Recognition of an IS200/IS605 family transposase by a minibinder

The target was an IS200/IS605 family transposase, or possibly one domain of it, with the sequence: MPNANLHKQTSVTHLRYHFVFCPKRRRKVLVNGVADRLKVLLGEKCAALGWEIVALEVMPDHVHLFISTGPDVSPSQVMHALKGYTSRILRQEYPSLNTLPSLWTRSFWASTAGNVSAEVIQKYIAEQKTRD

The starting design was a minibinder of 70 residues: QLTLDEILEKALDVIIDYLYDNYDLDDDDENGEYFIDEEDKAFVLVSYIQGKSIESIGKELLERVLRRKQ

The predicted pose of the binder on its target:
Amino acid sequence: MPNANLHKQTSVTHLRYHFVFCPKRRRKVLVNGVADRLKVLLGEKCAALGWEIVALEVMPDHVHLFISTGPDVSPSQVMHALKGYTSRILRQEYPSLNTLPSLWTRSFWASTAGNVSAEVIQKYIAEQKTRD
Amino acid sequence: QLTLDEILEKALDVIIDYLYDNYDLDDDDENGEYFIDEEDKAFVLVSYIQGKSIESIGKELLERVLRRKQ
Repeated sequence: MPNANLHKQTSVTHLRYHFVFCPKRRRKVLVNGVADRLKVLLGEKCAALGWEIVALEVMPDHVHLFISTGPDVSPSQVMHALKGYTSRILRQEYPSLNTLPSLWTRSFWASTAGNVSAEVIQKYIAEQKTRD
Repeated sequence: QLTLDEILEKALDVIIDYLYDNYDLDDDDENGEYFIDEEDKAFVLVSYIQGKSIESIGKELLERVLRRKQ
């Protein structure tokens, strides 16, 4: 039975994030078999958690991940789950990765994925063009 | 033809690479989560298109992000 507030659903049913994260010391280790295996592991963990990989780009020394999650999933939760899972398995399967003190840095960059609105861009430009 | 989103993605890639190369982001447990908001995206996009140096954009982006964390 619906209530008067319609259960106060958020207007957001999914969050989309863009992440950048990289191997410790930015070593170029995400190549060949490691890169292929990383893509599989990210897919497996995201599927298990109900997250959708929107786009994934694995470069030798960093990863770009566009992901759709539920509305209550934080960037920290995503990174903790994905880094923990992939690090444990990749270091087990590729012993050469154990020359690093950890597979991944502790840091990451995150943003909401999507277009920057024209209004925000125009506002920024107007504020900068007050010179002259 | 590159969209504004594609230009922004390229800019962020280059800038974040610069920041990892020039700042000790690997060991900063207390400041390791760097969230970029809409105003930061506009700043990066416009500055990148205007040809400002990666160093200046990166330094300002990091300062913006750190200011919000602490």

All structures were predicted, and effects on binding were inferred from their computed interface scores rather than measured.

The binder laid its strand alongside target residues Phe108 to Ala110, pairing with them through backbone hydrogen bonds. Its first helix faced the target's Val20, Arg26 and His64, and the following loop reached toward target Lys24 and Arg106. Its second helix rested against the target helix bearing Val120, Ile121 and Tyr124. Side chains from several parts of the binder, including the third helix, met at target Trp109. Each mutant was made from, and compared with, the best design up to that point, called the parent sequence.

Mutant 1. D26Y and E33A replaced two acidic binder residues. Asp26, in the loop, had touched target Lys24, Arg25 and Thr105, while Glu33, in the strand, had hydrogen-bonded to target Ser76 and leaned on Phe108. Predicted affinity was essentially unchanged, and the parent sequence was retained. Tyr26 only grazed target Ser107, and Ala33 kept the contact with target Phe108. The lost hydrogen bonds seemed dispensable, unless the two mutations had offset each other.

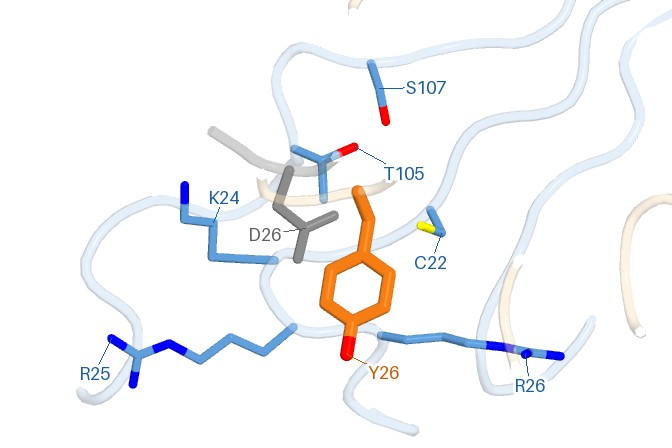
D26Y is shown with the old side chain in gray, the new one in orange, and target residues including Lys24, Arg25, Thr105 and Ser107 in blue. Throughout, dashed lines are the polar contacts of just the one model drawn; the text goes by what most predictions agree on, which may be fewer bonds.

Mutant 2. L61I altered a third-helix leucine that had rested on target Trp109. The mutant was far inferior by the score and could not be placed reliably on the target. Isoleucine branches nearer the backbone than leucine, which may have disturbed the helix or its fit against the indole ring.

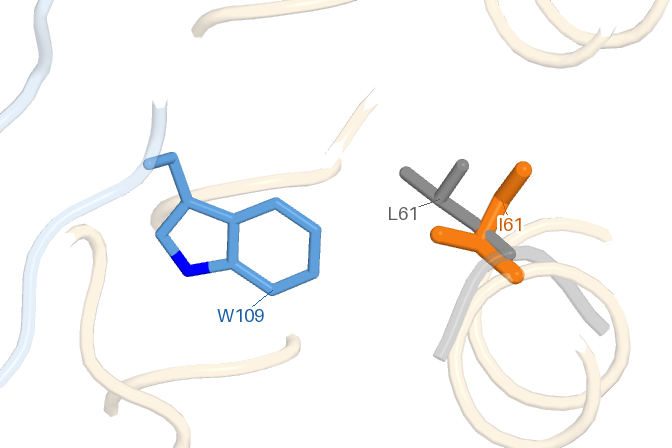
L61I is overlaid on the parent's pose beside target Trp109.

Mutant 3. D13N neutralized a first-helix aspartate that had hydrogen-bonded to target His64, and F43I replaced a second-helix ring that had lain against target Tyr124. Together they were expected to reduce affinity. No dependable binding mode emerged. A weaker bond to the histidine or a poor fit of the β-branched isoleucine could have been responsible, but the two effects were not separated.

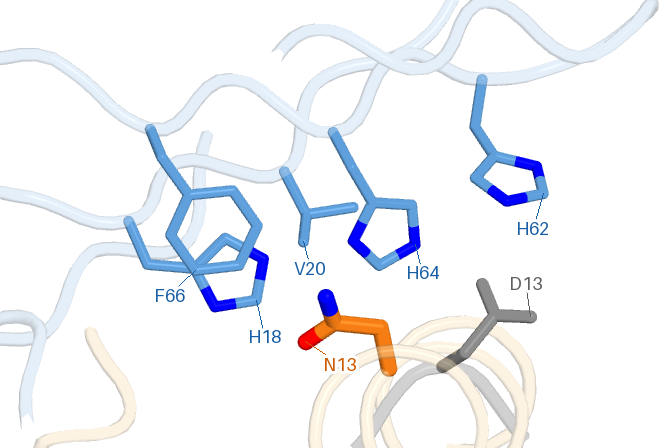
D13N is overlaid on the parent's pose near target His18, His62, His64 and Phe66.

Mutant 4. D17E lengthened a first-helix side chain that had formed a salt bridge with target Arg26. The mutant was about level by the score and was not adopted. Glu17 preserved the salt bridge, suggesting that the flexible arginine could accommodate an acid of either length.

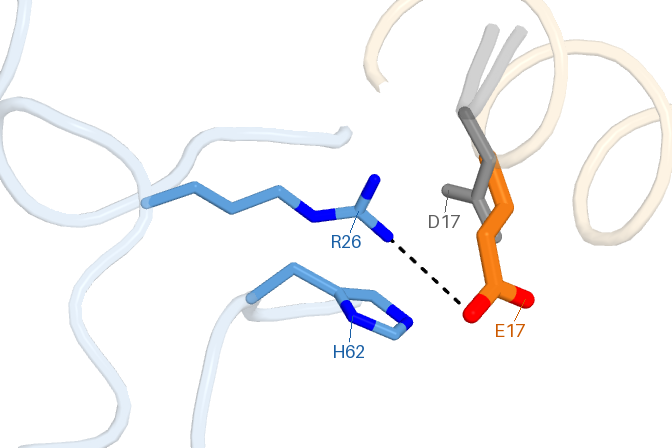
D17E is shown with target Arg26 and His62.

Mutant 5. I36H and L62I changed two binder residues that had touched target Trp109. Ile36, in the strand, had also contacted target Ser111 and paired with the backbone of Ala110. A large reduction in affinity was expected, and the modelled complex was uncertain. A polar imidazole may have suited this nonpolar cluster poorly, although altered branching in the third helix could also have contributed.

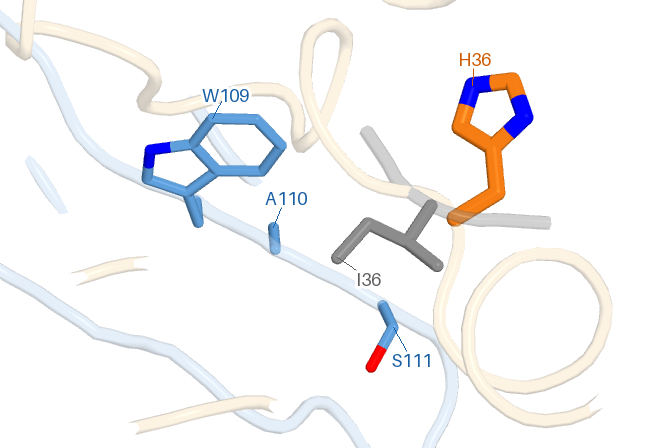
I36H is overlaid on the parent's pose beside target Trp109, Ala110 and Ser111.

Mutant 6. G32S added a side chain to the loop glycine whose backbone had bonded to that of target Phe108. It came with E38I, at a second-helix glutamate that had lightly brushed target Thr112, Val120 and nearby residues. The pair proved markedly inferior by the score, with no trustworthy placement. The entry to the strand may have needed glycine's conformational freedom, or the partly polar site around binder residue 38 may have disfavored isoleucine.

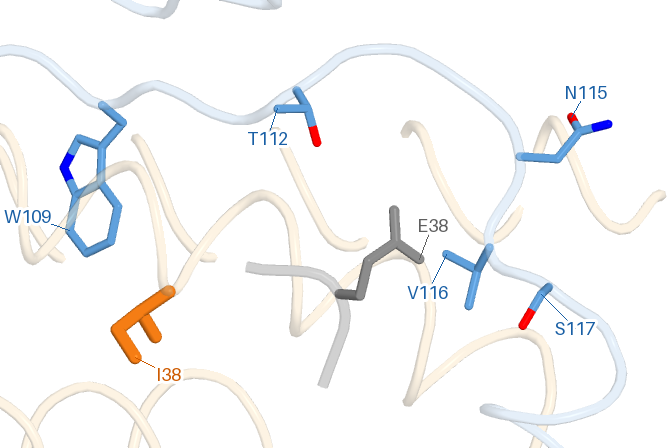
E38I is overlaid on the parent's pose near target Thr112, Asn115, Val116 and Ser117.

Mutant 7. D5N changed a first-helix residue lying against target Asn115, and E33L replaced the strand glutamate that had touched target Ser76 and Phe108. The combination was expected to enhance affinity and became the parent sequence. Asn5 and Leu33 kept the packing contacts, the bond to target Ser76 disappeared, and binder Asp27 gained contact with target Arg106. Leucine plausibly made a better neighbor for an aromatic ring than a carboxylate had, though neither mutation could be credited alone.

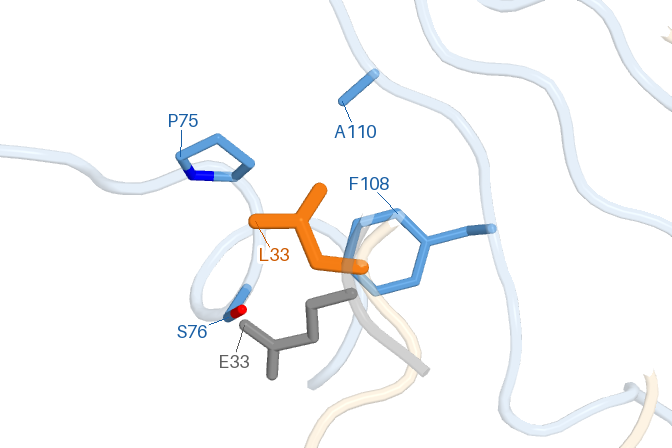
E33L is shown with target Pro75, Ser76, Phe108 and Ala110.

Mutant 8. I16L altered a first-helix contact with target Val20 and Trp109. Y34N shortened a strand residue that had covered target Ser107 and Trp109 while pairing with the backbone of Phe108 and Ala110. Expected affinity fell sharply, and the binder's position could not be established. Asparagine could in principle make the same backbone bonds, so loss of the ring was a likely cause, with the share of I16L unknown.

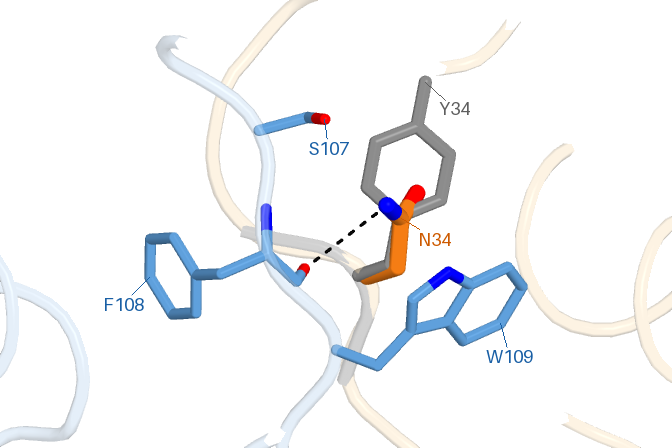
Y34N is shown with target Ser107, Phe108 and Trp109.

Mutant 9. L8I changed a first-helix leucine in marginal contact with target Val116, and F35Y added a hydroxyl to the strand ring lying on target Ala110 and Ser111. By the score, this mutant was greatly inferior. It yielded no reliable complex to explain the loss. There may have been no room for the hydroxyl, or isoleucine may have upset the binder's own packing.

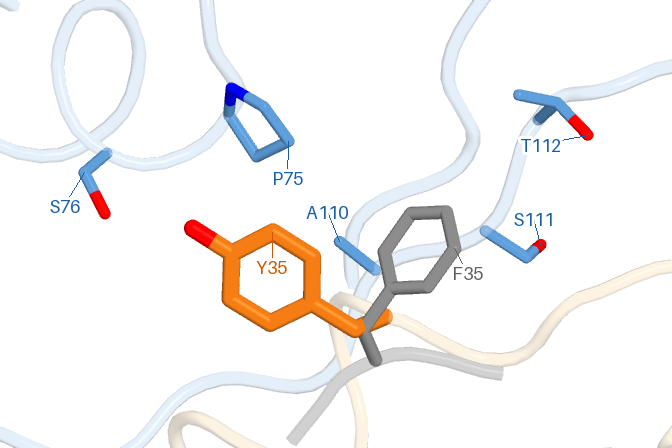
F35Y is overlaid on the parent's pose near target Pro75, Ser76, Ala110 and Ser111.

Mutant 10. D26R reversed the charge of the loop aspartate, which in this parent had formed a salt bridge with target Lys24 and contacted Thr105 and Ser107. The mutation was expected to reduce affinity. Binder Arg26 merely skimmed target Arg106, binder Asp27 lost its contact with that arginine, and binder Glu39 lost a salt bridge to target Lys123. Since uncharged tyrosine had been tolerated here alongside E33A, repulsion from the basic target loops was a likelier cause than loss of the acid alone.

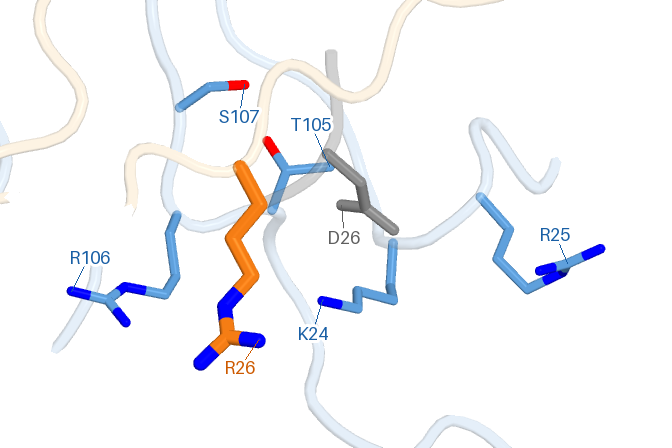
D26R is shown with target Lys24, Arg25, Thr105, Arg106 and Ser107.

Mutant 11. D28E extended a loop residue with no persistent target partner, and E38M replaced the glutamate resting on target Val120. The result was much inferior by the score, and its binding geometry was unresolved. As in mutant 6, a nonpolar residue at binder position 38 accompanied a large loss. This suggested a need for polarity there, although a second mutation was present each time.

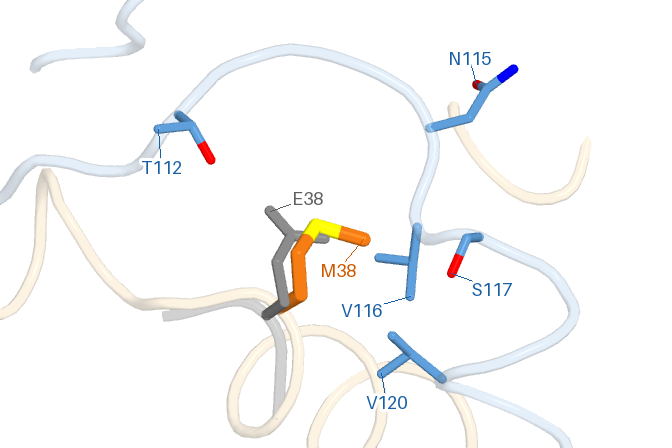
E38M is overlaid on the parent's pose near target Thr112, Val116, Ser117 and Val120.

Mutant 12. A42F enlarged a second-helix alanine that had sat against target Val120, Ile121 and Tyr124. It was expected to reduce affinity severely, and no convincing docked arrangement remained. The methyl group had probably allowed the two helices to approach closely, leaving too little space for a phenyl ring.

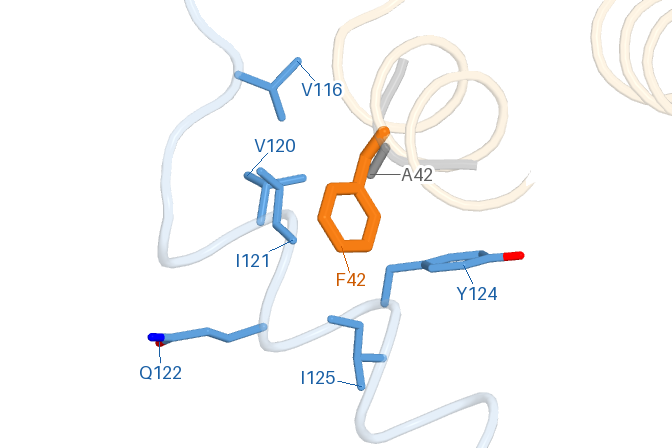
A42F is overlaid on the parent's pose near target Val120, Ile121, Tyr124 and Ile125.

Mutant 13. D17M removed the first-helix carboxylate that had paired with target Arg26 and lain near target Asp61. The mutant was far superior by the score and became the parent sequence. Met17 kept a backbone hydrogen bond to target Arg26 and packed against both that residue and His62. Nearby, binder Asp26 gained a bond to the backbone of target Arg25, while binder Tyr20 lost contact with target Arg26. Added packing and relief of charge repulsion apparently outweighed the salt bridge, consistent with the lack of benefit from glutamate.

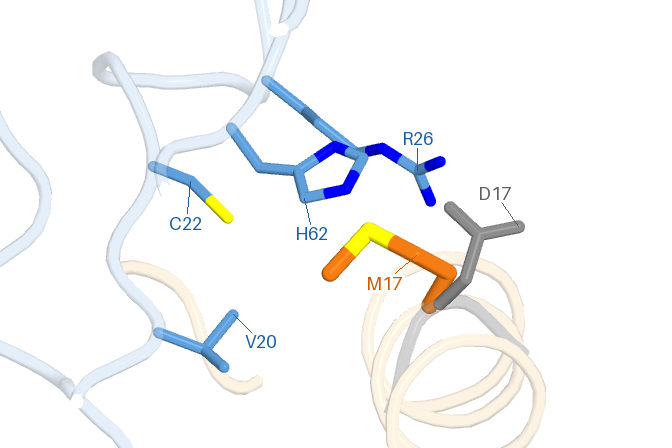
D17M is shown with target Val20, Cys22, Arg26 and His62.

Mutant 14. L61Y put an aromatic ring in place of the third-helix leucine on target Trp109. A steep drop in affinity was predicted. Tyr61 scarcely reached the tryptophan, and binder Leu62 lost its contact with it, although binder Lys41 gained a bond to the backbone of target Gly114. Taken with L61I, this implied that the site depended on the particular shape of leucine.

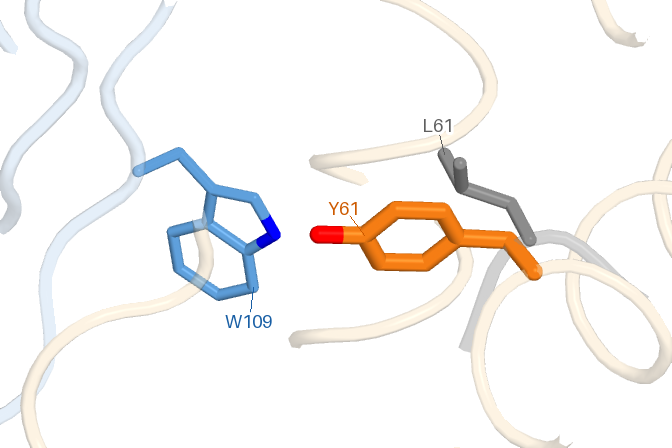
L61Y is shown with target Trp109.

Mutant 15. E9Q neutralized a first-helix glutamate that had leaned on target Phe66. The mutant was comparable by the score, so the parent sequence stood. Gln9 hydrogen-bonded to target His18 instead, apparently exchanging one interaction for another of similar worth.

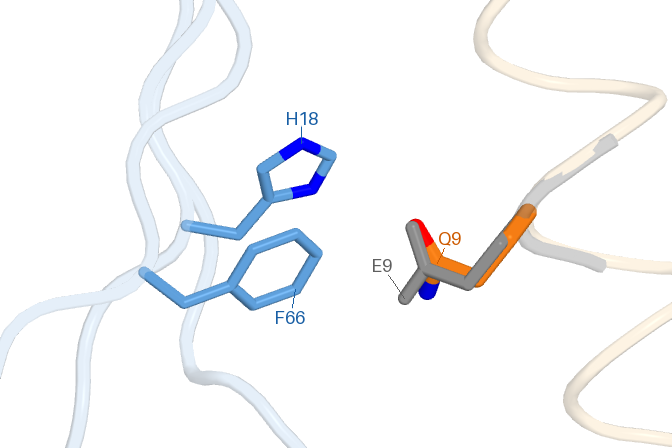
E9Q is shown with target His18 and Phe66.

Mutant 16. Y20I replaced a first-helix tyrosine that had touched target Cys22 and Trp109 and hydrogen-bonded to Ser107. L33Y enlarged the strand residue on target Phe108. The pair was inferior by the score. Tyr33 extended its reach to target Pro75 and Ala110, but Ile20 made only glancing contacts, and binder Gly32 lost its backbone bond to target Phe108. Isoleucine may have left a gap, or the new tyrosine may have displaced the start of the strand.

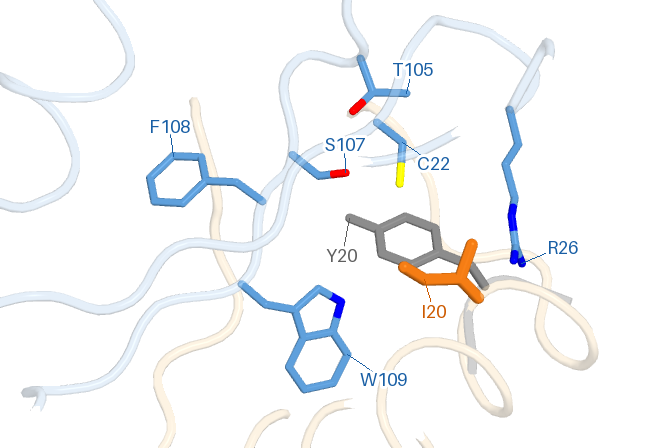
Y20I is shown with target residues including Cys22, Arg26, Ser107 and Trp109.

Mutant 17. E30P changed a loop residue whose backbone had bonded to target Arg106, and F43M replaced the ring on target Tyr124. These mutations were expected to enhance affinity and were carried into the parent sequence. Both contacts survived. Binder Asp26 gained hydrogen bonds with target Arg106 and Ser107 while giving up one to Arg25, and binder Asp27 and Glu38 lost polar contacts. Proline may have steadied the loop, and flexible methionine may have adapted well to the tyrosine, but their contributions were not isolated.

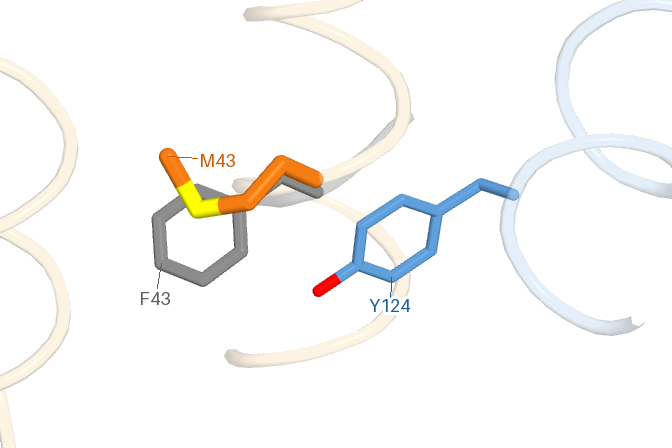
F43M is shown with target Tyr124.

Mutant 18. D13H replaced the aspartate bonded to target His62 and His64, and Y20F removed the hydroxyl bonded to target Ser107. Reduced affinity was expected, and neither mutation was kept. His13 touched both target histidines but bonded only to His64. Phe20 stayed on target Cys22 and Trp109 while losing Ser107 and Arg26, and binder Asp26 lost some of its bonds to target Arg106 and Ser107. A thinner hydrogen-bond network was the probable cause, to which either mutation could have contributed.

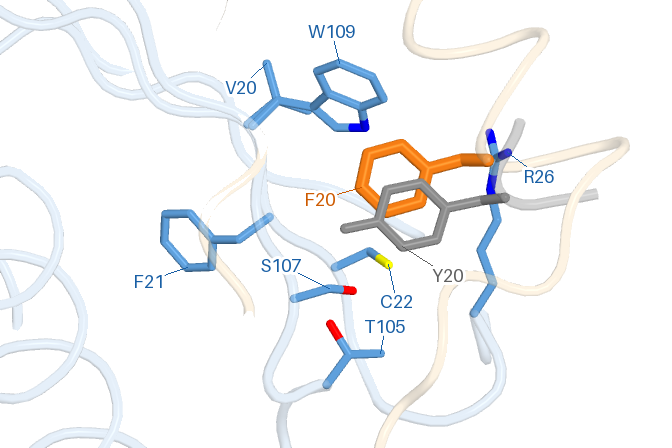
Y20F is shown with target residues including Cys22, Arg26, Ser107 and Trp109.

The best design overall was mutant 17, which carried D5N, D17M, E30P, E33L and F43M. It was far superior to the starting design by the score, and its interface was predicted with confidence. Its sequence was: QLTLNEILEKALDVIIMYLYDNYDLDDDDPNGLYFIDEEDKAMVLVSYIQGKSIESIGKELLERVLRRKQ

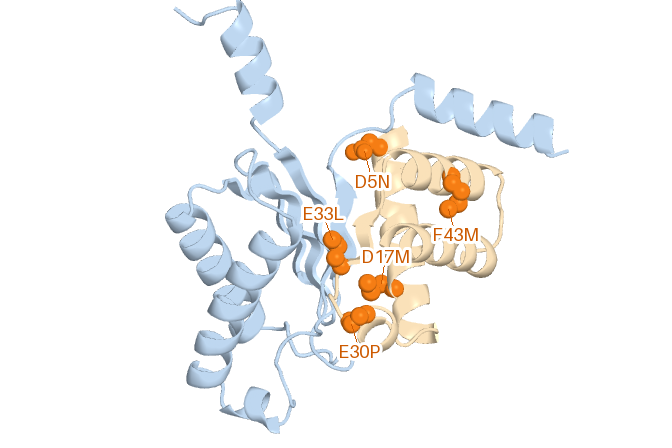
The whole final complex is shown with the target in pale blue, the binder in pale orange, and side chains that differ from the start as orange spheres.

The predictions favored a binder that paired its backbone at positions 32, 34 and 36 with the target strand and enclosed target Trp109 with Ile16, Leu19, Tyr20, Leu25, Tyr34, Ile36, Leu61 and Leu62. Shape appeared critical in this cluster, since neither isoleucine nor tyrosine could replace Leu61. Against the target helix, they favored a small alanine at binder position 42 over a bulky ring. The clearest single gain came from methionine at position 17, which offered an uncharged, flexible surface to target Arg26 and His62. Beside the basic target loops, aspartate at binder position 26 was preferred to arginine.

Other preferences rested on paired mutations and were less certain. In the binder, the predictions favored Asn5 with Leu33 and Pro30 with Met43, along with keeping the hydrogen-bonding groups of Asp13 and Tyr20. They disfavored combinations that gave Gly32 a side chain, made Glu38 nonpolar, or put more polar residues at strand positions 34 to 36.